Client: The site I need a nanobody to hold poses a mixed chemical problem. Strand edges with open backbone groups lie beside greasy side chains, while aspartates and arginines sit close by. A binder has to cover the grease, pair with the backbone and keep its own charges in suitable company. The target is a DUF6968 domain-containing protein from Nocardia, possibly shown as a single domain.
Target sequence: MTSIDLNDYGEFGDPIATRELISGETGGPVVVDIGAPRPHPAGWVCPYRITGIGSEPITRGVPGVDSMQALQDAVLIVGDVLASTGHPVTFHGGEPGLRRLSDR
Starting nanobody sequence: QVQLVESGGGLVQAGGSLRLSCAASGRILSIYAMGWFRQAPGKEREFVAVVRWSGGGTDYAHSVKGRFTISRDNAKNTVYLQMNSLKPEDTAVYYCAVILLDEDFRFTLYWGQGTQVTVSS

In silico complex, binder last:
Amino acid sequence: MTSIDLNDYGEFGDPIATRELISGETGGPVVVDIGAPRPHPAGWVCPYRITGIGSEPITRGVPGVDSMQALQDAVLIVGDVLASTGHPVTFHGGEPGLRRLSDR
Amino acid sequence: QVQLVESGGGLVQAGGSLRLSCAASGRILSIYAMGWFRQAPGKEREFVAVVRWSGGGTDYAHSVKGRFTISRDNAKNTVYLQMNSLKPEDTAVYYCAVILLDEDFRFTLYWGQGTQVTVSS
Repeated sequence: MTSIDLNDYGEFGDPIATRELISGETGGPVVVDIGAPRPHPAGWVCPYRITGIGSEPITRGVPGVDSMQALQDAVLIVGDVLASTGHPVTFHGGEPGLRRLSDR
Repeated sequence: QVQLVESGGGLVQAGGSLRLSCAASGRILSIYAMGWFRQAPGKEREFVAVVRWSGGGTDYAHSVKGRFTISRDNAKNTVYLQMNSLKPEDTAVYYCAVILLDEDFRFTLYWGQGTQVTVSS
């Protein structure tokens, strides 16, 4: 039995998309970055990174059969991750504006 | 400790059909997707088909689209691959794969041991 950890995607690199949110706990920034999808032994992986919720960034690799699918899923997973932390965030004073995989 | 049990491989003549099965068991919190990869001698392992476990549908490699159908039985944590109109080029070891998503949203892919499919002309 072999396994592949999708967090083993190398360097995050420059983000291809970013959303700045405001923490309801601190008033400071919570930043969501989407990294470039890249080839991976599991197919493709799209990394995301969330900073400002704890002492360390949350970063994960999201799998896909191609770069588009990996990207789409990464954006959806971020929505679920934010909801799961219970950390209040706003975007321009309102909802974070991120769909979730669970909304499907 | 995740276990994948593959079955259904064998020898078949060109134009024939086979159905592969793979059941996932063990410490399974949440299945994100299950699917199949294959590897012919001297070639890299290649994607064949995947089905998302909840709401996401299916995807296929171009070379098998229209001939292969992936399906799932969520209650049994089992994926199937119906392979029709088989060609000698389909000869390979077929590996079941499961992608698990844990409560911290970390993804891990597990491979099965593989099942041989041989298509004779």
Where does the starting nanobody touch it?

Consultant: Mostly through CDR3. No binding has been measured for anything discussed here; structures and effects alike are computed. Numbering simply runs along each chain, without an antibody scheme.

In the starting model, the binder's Phe107 and Leu109 pair backbone to backbone with the target's Leu6 and Ile4, and framework Trp111 does the same with Thr2. The Phe107 side chain lies on the target's Leu6, Val62, Pro63 and Ile77, while Phe105 covers a helix at Ile77, Asp80, Val81 and Ser84. In CDR2, Arg52 forms a salt bridge with the target's Asp73, and Val50 rests on Val65. Arg106 in CDR3 pairs with the target's Asp5.

Client: Take T108P first. Thr108 sits in CDR3 between Phe107 and Leu109, and only grazes the target's Ser3, Ile4 and Leu6. Does the mutation make the binder stick better to the target?

Consultant: No, it is predicted to make binding far worse, and the starting design stays the running best. The model no longer gives a reliable placement for Pro108. Proline is rigid and has no backbone N–H, so it probably disturbs a stretch whose neighbours pair with the target's strand.

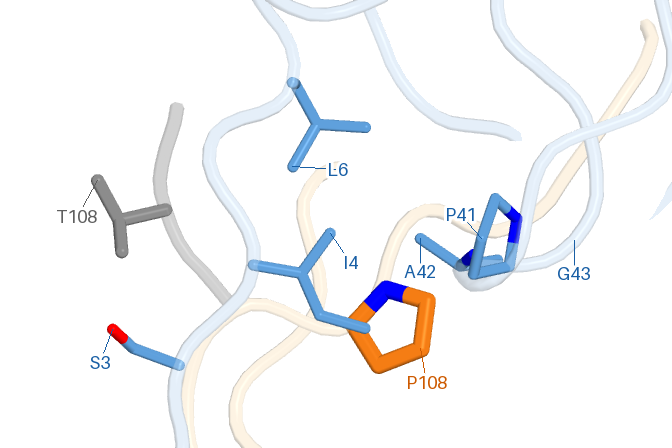
Close-up of T108P laid onto the earlier design's pose, with the old side chain gray, the new one orange and the target's Ser3, Ile4, Leu6, Pro41, Ala42 and Gly43 blue. Here and below, any dashes link polar atoms that lie close in one sampled model; the discussion ignores those that don't recur across predictions.

Client: Next door is F107N. Phe107 has that backbone pairing with the target's Leu6, and its ring covers Leu6, Val62, Pro63 and Ile77. Is the mutation harmful or helpful to the complex with the target?

Consultant: Harmful, and by a large margin in the prediction. The variant is dropped, and no dependable contacts can be read for Asn107. The likely reason is polarity: a small amide is a poor substitute for an aromatic ring among four hydrophobic target residues.

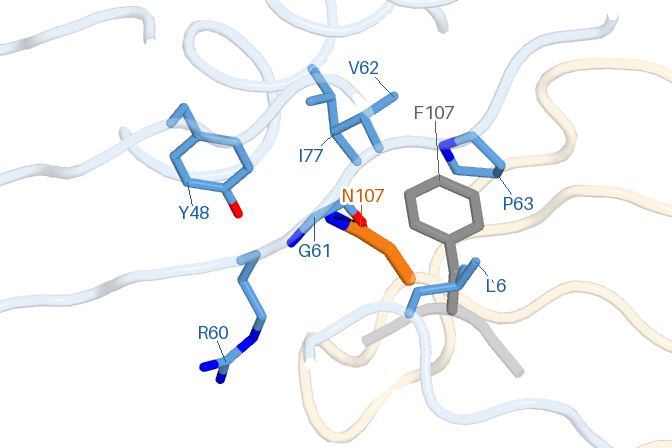
Close-up of F107N, with the target's Leu6, Tyr48, Arg60, Gly61, Val62, Pro63 and Ile77 drawn.

Client: Now G56N in CDR2. Gly56 has no side chain and makes only slight contact with the target's Arg104. Harmful or helpful?

Consultant: Neither, apparently; predicted binding is about the same, so the running best stands. Asn56 finds no lasting contact of its own. Elsewhere, the binder's Leu4 gains packing on the target's Met1, while Trp111 loses its packing on Ile4. The position probably lies too far out on the rim to matter much.

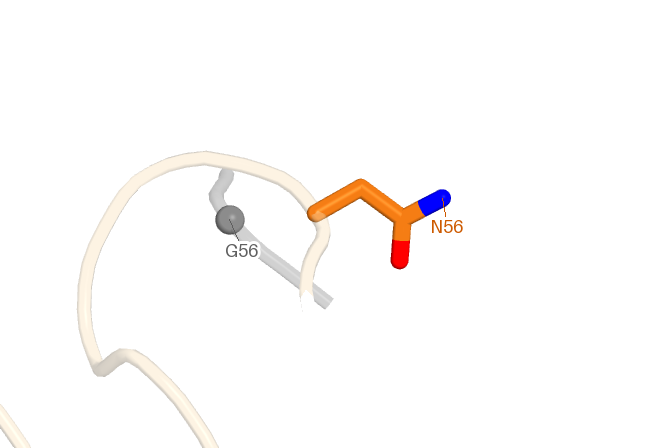
Close-up of G56N, with the old binder laid onto the new pose and no target residue close enough to be drawn.

Client: The next variant is a pair, A33F + G55R. Ala33, in CDR1, has no steady target contact, and Gly55, in CDR2, just brushes the target's Arg104. Does the pair make this binder stickier to the target?

Consultant: Yes, stickier, according to the prediction. Both mutations carry forward in the new running best. Phe33 now packs on the target's Pro63 and Gln69. Arg55 lies against Arg104, and its side chain hydrogen-bonds to that residue's backbone. Trp111 again loses its packing on Ile4. The added contact surface plausibly helps, but the pair alone can't show which mutation matters.

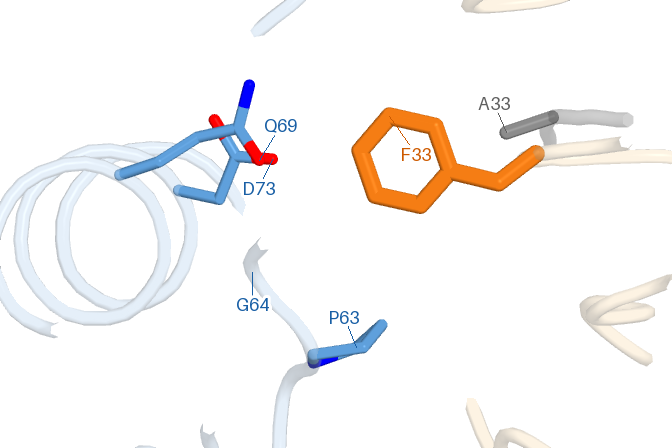
Close-up of A33F, with the target's Pro63, Gly64, Gln69 and Asp73 drawn.

Client: On that running best, consider F107K. Phe107 still holds the same greasy patch and the backbone pairing with the target's Leu6. How would the mutation change the interaction with the target?

Consultant: It would weaken it greatly, by prediction, so Phe107 stays. Lys107 has no trustworthy placement in the model. A charged side chain probably pays too much to sit among Leu6, Val62, Pro63 and Ile77, much as the polar asparagine seems to.

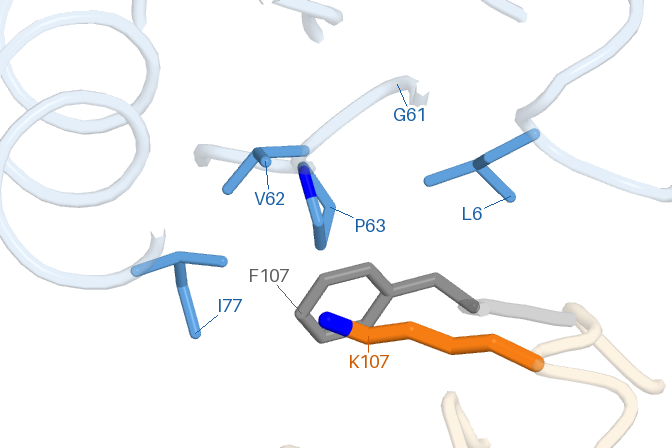
Close-up of F107K laid onto the earlier design's pose, with the target's Leu6, Gly61, Val62, Pro63 and Ile77 drawn.

Client: Then L109V. Leu109 pairs its backbone with the target's Ile4, and its side chain packs on Ile4, Pro41 and Ala42. Does this mutation make the binder stick better?

Consultant: No, predicted binding is far worse, and leucine is kept. The backbone pairing survives, but Val109 packs on the target's Leu6 and Ala42 instead. Two other links go as well: the hydrogen bond between the binder's Asp59 and the target's Gln69, and the salt bridge between the binder's Arg106 and the target's Asp5. Valine is probably too short to fill leucine's place.

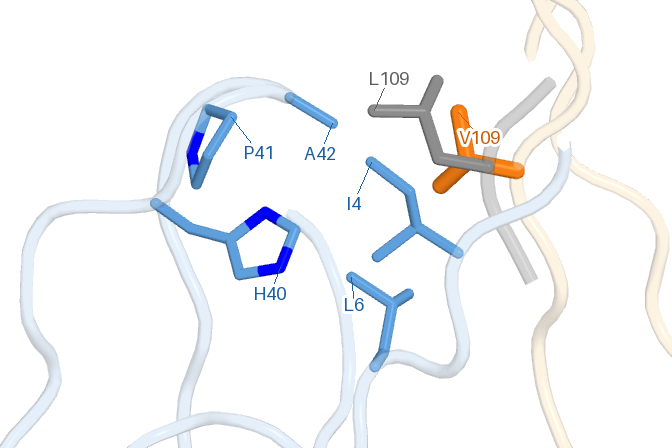
Close-up of L109V, with the target's Ile4, Leu6, His40, Pro41 and Ala42 drawn.

Client: Another pair: R55Y + I99F. Arg55 packs on the target's Arg104 and bonds to its backbone; Ile99, in CDR3, packs on the target's Pro63. Is the pair harmful or helpful to the complex?

Consultant: Harmful; the predicted loss is large, and neither mutation is kept. Neither new side chain settles into a believable position. The larger Phe99 may crowd the Pro63 contact, but the two changes come together, so the blame can't be assigned.

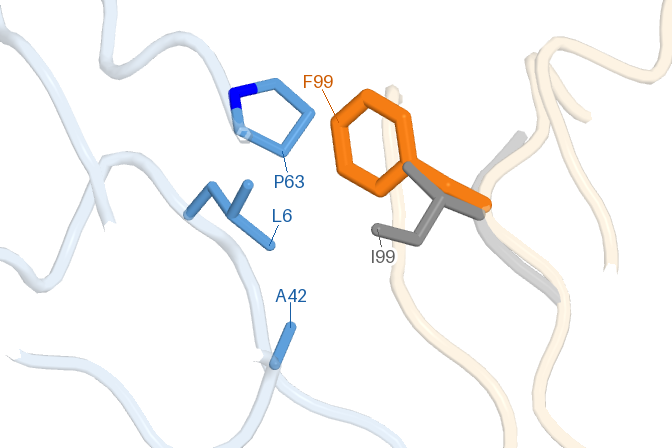
Close-up of I99F laid onto the earlier design's pose, with the target's Leu6, Ala42 and Pro63 drawn.

Client: V50I looks milder. Val50, in CDR2, packs on the target's Val65, and isoleucine is just one carbon larger. Harmful or helpful?

Consultant: Harmful, apparently, and strongly so in the prediction; valine remains. The model offers no secure contacts for Ile50. Perhaps there is no room for the extra carbon, but the contacts themselves don't explain so large a drop.

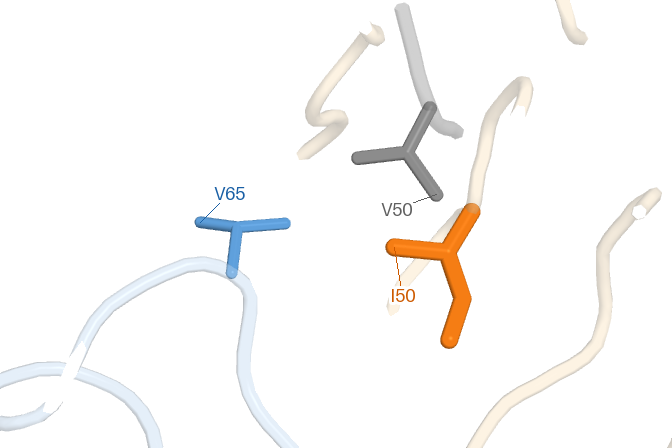
Close-up of V50I, with the target's Val65 drawn.

Client: What about I99L + F107W? Ile99 rests on the target's Pro63. Phe107 covers Leu6, Val62, Pro63 and Ile77. Does the pair make the binder stickier?

Consultant: No, much less sticky by prediction, and both original residues stay. Neither Leu99 nor Trp107 has a clear position against the target. Tryptophan keeps the aromatic character but is bulkier than phenylalanine, so size may be the trouble. The pairing leaves the share of each mutation unknown.

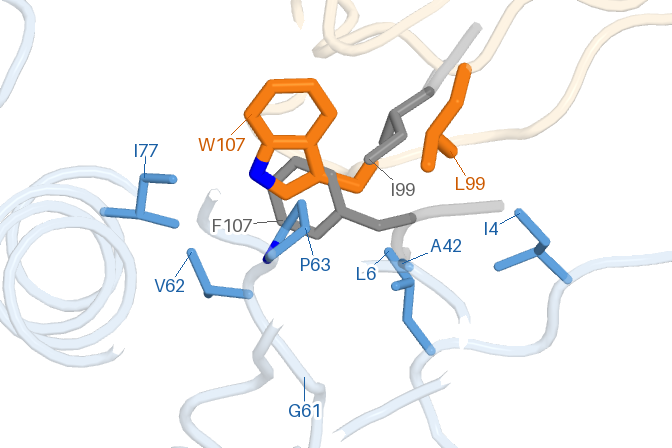
Close-up of F107W and I99L, with the target's Ile4, Leu6, Ala42, Gly61, Val62, Pro63 and Ile77 drawn.

Client: F105L changes the residue facing the helix, where Phe105 lies on the target's Ile77, Asp80, Val81 and Ser84. How would it change the interaction?

Consultant: It would weaken it severely, the prediction says, and Phe105 is retained. No firm pose emerges for Leu105. Since leucine is also hydrophobic, greasiness alone seems not to be enough; the flat aromatic ring probably matters here.

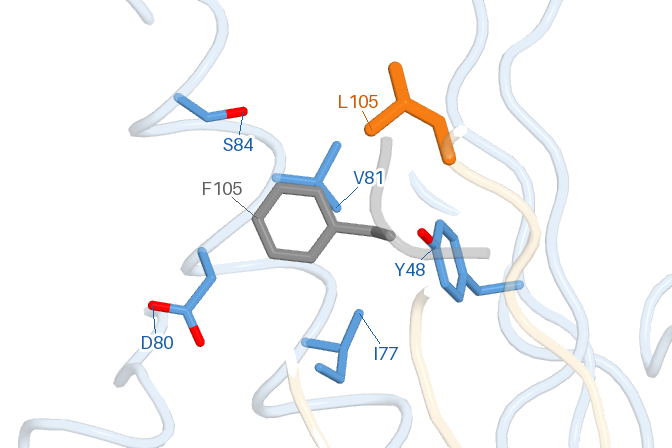
Close-up of F105L laid onto the earlier design's pose, with the target's Tyr48, Ile77, Asp80, Val81 and Ser84 drawn.

Client: And F33V + F105H? Phe33 packs on the target's Pro63 and Gln69, and Phe105 has its four helix contacts. Does this pair make the binder stick better?

Consultant: No, binding is predicted to be far worse, so both phenylalanines stay. Val33 has no steady contact, and His105 keeps only Asp80 and Val81. Both replacements are smaller than phenylalanine, which fits the lost contact, but the damage can't be divided between them.

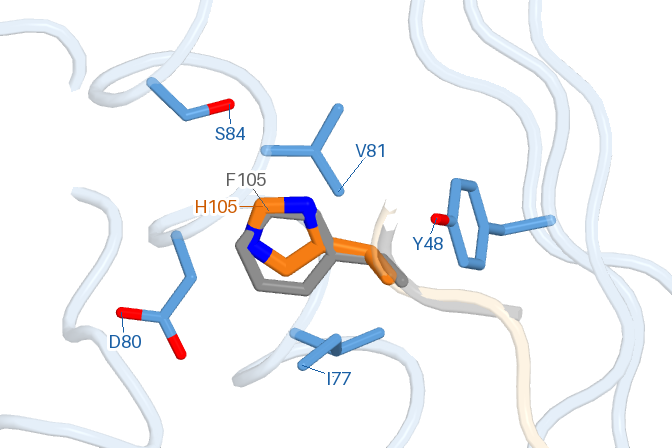
Close-up of F105H, with the target's Tyr48, Ile77, Asp80, Val81 and Ser84 drawn.

Client: Now D104E + L109M. Asp104 forms a hydrogen bond through its backbone to the target's Arg60. Leu109 packs on Ile4, Pro41 and Ala42 and pairs with Ile4's backbone. Is the pair harmful or helpful to the complex?

Consultant: Neither; it is predicted to be roughly neutral, and the running best is unchanged. Both backbone links persist. Met109 packs on Ala42 alone, Trp111 regains its packing on Ile4, and Arg106 loses its salt bridge with the target's Asp5. Methionine is long and hydrophobic like leucine, which may be why it is tolerated, though an offsetting effect from Glu104 can't be excluded.

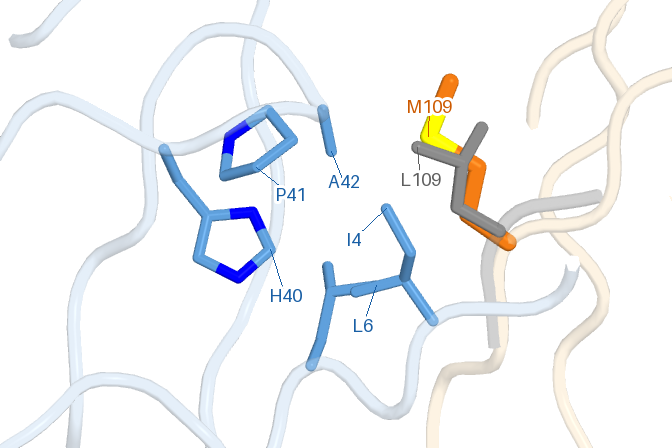
Close-up of L109M, with the target's Ile4, Leu6, His40, Pro41 and Ala42 drawn.

Client: R52P is next. Arg52, in CDR2, forms a salt bridge with the target's Asp73, although the like-charged Arg104 is close. Harmful or helpful?

Consultant: Harmful, apparently, with a large predicted loss; arginine stays. Pro52 makes no steady contact, and the surroundings shift. The binder's Tyr32 leaves Leu101 for Asp73 and the backbone of Pro63, Phe47 comes off Val65, and Arg55 loses its hydrogen bond to Arg104. Trp111's packing on Ile4 returns, evidently without making up for this. The simplest reading is that Asp73 loses its positive partner.

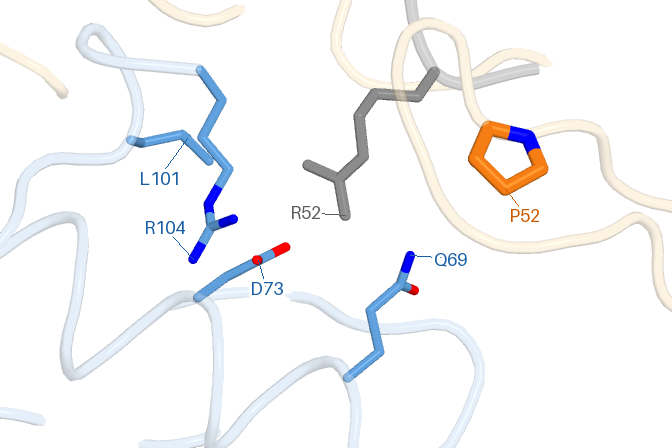
Close-up of R52P, with the target's Gln69, Asp73, Leu101 and Arg104 drawn.

Client: Back to the helix with F105Y. Phe105 packs on Ile77, Asp80, Val81 and Ser84, and tyrosine adds a hydroxyl to the ring. Does it make the binder stickier?

Consultant: Yes, stickier in the prediction, and F105Y joins A33F and G55R in the running best. Tyr105 still packs on Ile77, Asp80 and Val81, though no longer on Ser84, and Arg106 loses its salt bridge with Asp5. The contact list therefore doesn't explain the gain. One inference is that tyrosine keeps the ring while its hydroxyl suits a surface that is partly polar.

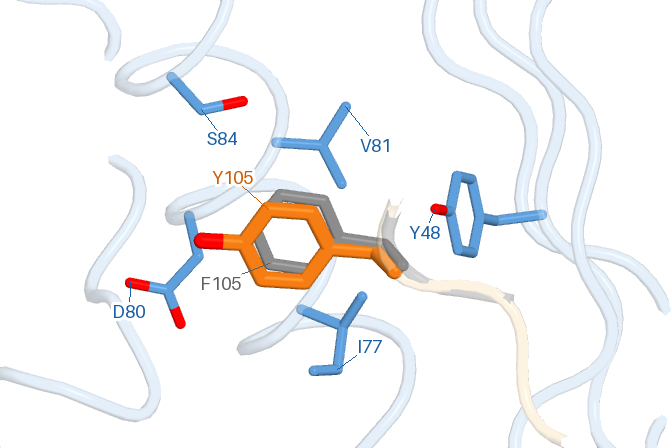
Close-up of F105Y, with the target's Tyr48, Ile77, Asp80, Val81 and Ser84 drawn.

Client: Next, F33T + R106H. Phe33 packs on the target's Pro63 and Gln69. Arg106 now packs on the target's Arg60, a like charge. How would the pair change the interaction?

Consultant: It would weaken it, plainly though not drastically, by prediction; the pair is rejected. His106 gains a hydrogen bond to the target's Asp5 and packs on Asp5 and Arg60, while Thr33 has no steady contact. Losing the ring at 33 may outweigh the gain at 106, but the pair doesn't prove it.

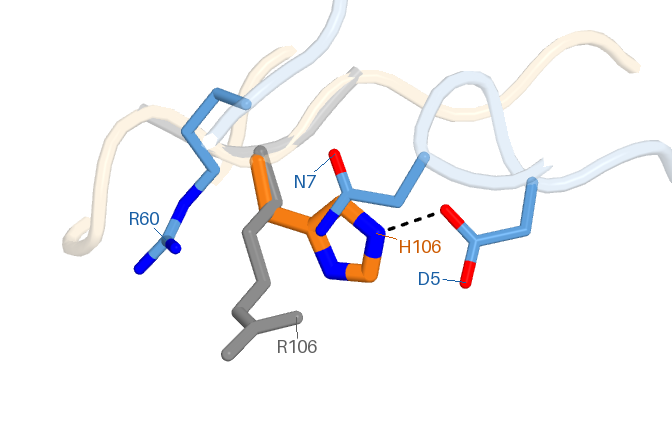
Close-up of R106H, with the target's Asp5, Asn7 and Arg60 drawn.

Client: Consider Y32K + R55D. Tyr32, in CDR1, packs on the target's Pro63 and Leu101 and hydrogen-bonds to Asp73. Arg55 packs on Arg104 and bonds to its backbone. Does the pair make the binder stick better?

Consultant: No, predicted binding is far worse, and both residues are kept. The model can't place either replacement with any certainty. Charge alone would not foretell this, since each new residue has an opposite charge nearby on the target. Lysine does lack the aromatic face that tyrosine offers Pro63 and Leu101, but the two effects remain entangled.

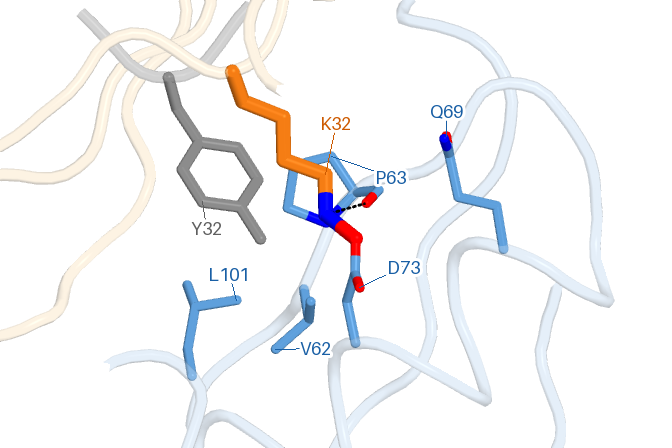
Close-up of Y32K, with the target's Val62, Pro63, Gln69, Asp73 and Leu101 drawn.

Client: T108N returns to the threonine that lightly touches Ser3, Ile4 and Leu6. Is it harmful or helpful to the complex?

Consultant: Harmful, with a large predicted loss, so Thr108 stays. Asn108 has no reliable pose. Threonine generally suits extended, strand-like backbone better than asparagine or proline does, which may be why this lightly touching residue is so sensitive.

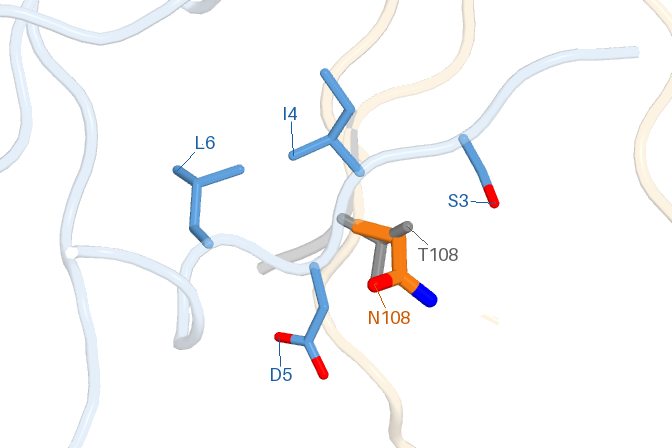
Close-up of T108N laid onto the earlier design's pose, with the target's Ser3, Ile4, Asp5 and Leu6 drawn.

Client: Then L109Q + Y110F. Leu109 packs on Ile4, Pro41 and Ala42 besides its backbone pairing, and Tyr110 packs on the target's Met1 and Ser3. Harmful or helpful?

Consultant: Harmful, apparently, and heavily so in the prediction; neither is adopted. Gln109 keeps the backbone pairing but packs only on Ala42. Phe110 keeps Ser3 and loses Met1, while Trp111 gains packing on Ile4. A polar amide is probably unwelcome in leucine's hydrophobic place, though Y110F may contribute.

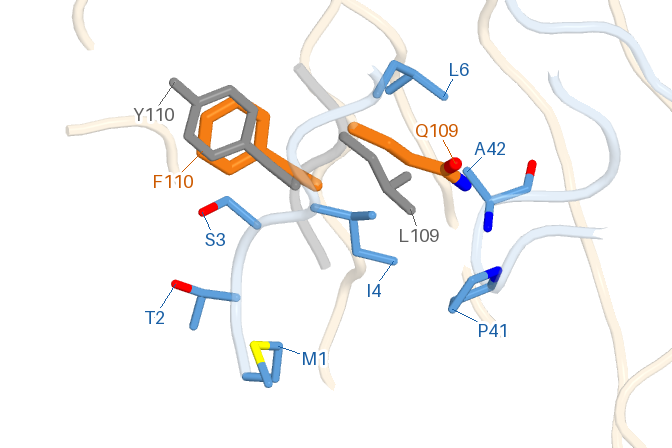
Close-up of L109Q and Y110F, with the target's Met1, Thr2, Ser3, Ile4, Leu6, Pro41 and Ala42 drawn.

Client: And R55K, which keeps the positive charge? Arg55 packs on the target's Arg104 and hydrogen-bonds to its backbone. Does lysine make the binder stickier?

Consultant: No, about equally sticky by prediction, so the running best is unchanged. Lys55 makes no steady contact, yet little seems to be lost. Arginine's visible contacts here are probably worth little on their own.

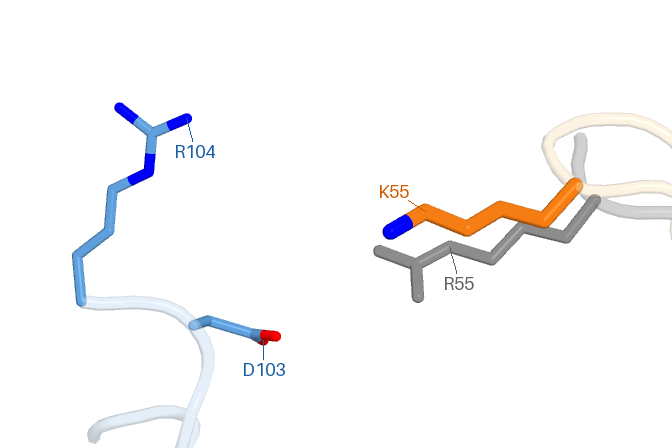
Close-up of R55K, with the target's Asp103 and Arg104 drawn.

Client: Which design stands at the end?

Consultant: The one carrying A33F + G55R + F105Y. It is predicted to bind far better than the starting nanobody, through a confidently modelled interface.
Final nanobody sequence: QVQLVESGGGLVQAGGSLRLSCAASGRILSIYFMGWFRQAPGKEREFVAVVRWSRGGTDYAHSVKGRFTISRDNAKNTVYLQMNSLKPEDTAVYYCAVILLDEDYRFTLYWGQGTQVTVSS

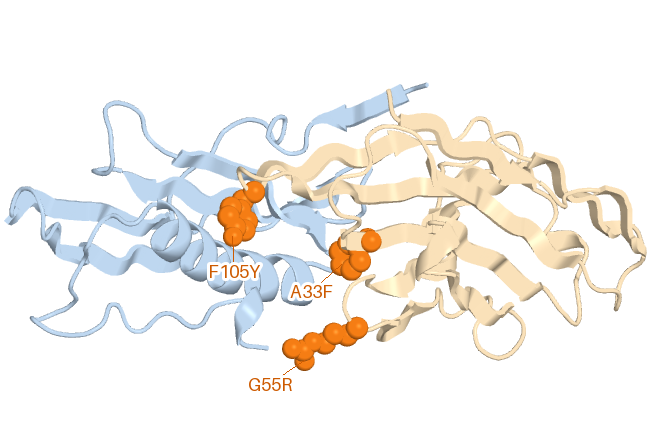
The whole final complex, with the target pale blue, the binder pale orange and the side chains that differ from the start shown as orange spheres.

Client: What, then, does this target want from a binder?

Consultant: The predictions favor a CDR3 that pairs with the target's strand and buries the right side chains beside it. Position 107 wants phenylalanine against Leu6, Val62, Pro63 and Ile77: polar asparagine and charged lysine each fail alone, and tryptophan fails alongside I99L. Position 109 wants a long hydrophobic side chain. Valine fails alone, glutamine fails alongside Y110F, and methionine is tolerated alongside D104E. Between them, threonine should stay at 108, since both proline and asparagine cost dearly.

Facing the helix, position 105 favors a six-membered aromatic ring, with tyrosine ahead of phenylalanine. Leucine fails alone; histidine fails, but only in company with F33V.

In CDR2, the predictions favor arginine at 52, opposite Asp73, and valine at 50, where even isoleucine is too much. Position 55 accepts arginine or lysine equally, and 56 accepts glycine or asparagine, so the rim near Arg104 looks forgiving. Tyrosine and aspartate at 55 were tried only in failing pairs.

Phenylalanine at 33 looks useful over Pro63 and Gln69, but every test of it involves a second mutation. Tyr32 and Ile99 are also best left alone, with the same doubt.

What to avoid is polarity or charge in the greasy center, proline in the pairing strand or at 52, and trust in contact counting. The salt bridge from Arg106 to Asp5 disappears in a neutral variant and in an improved one, so its presence alone is a poor guide.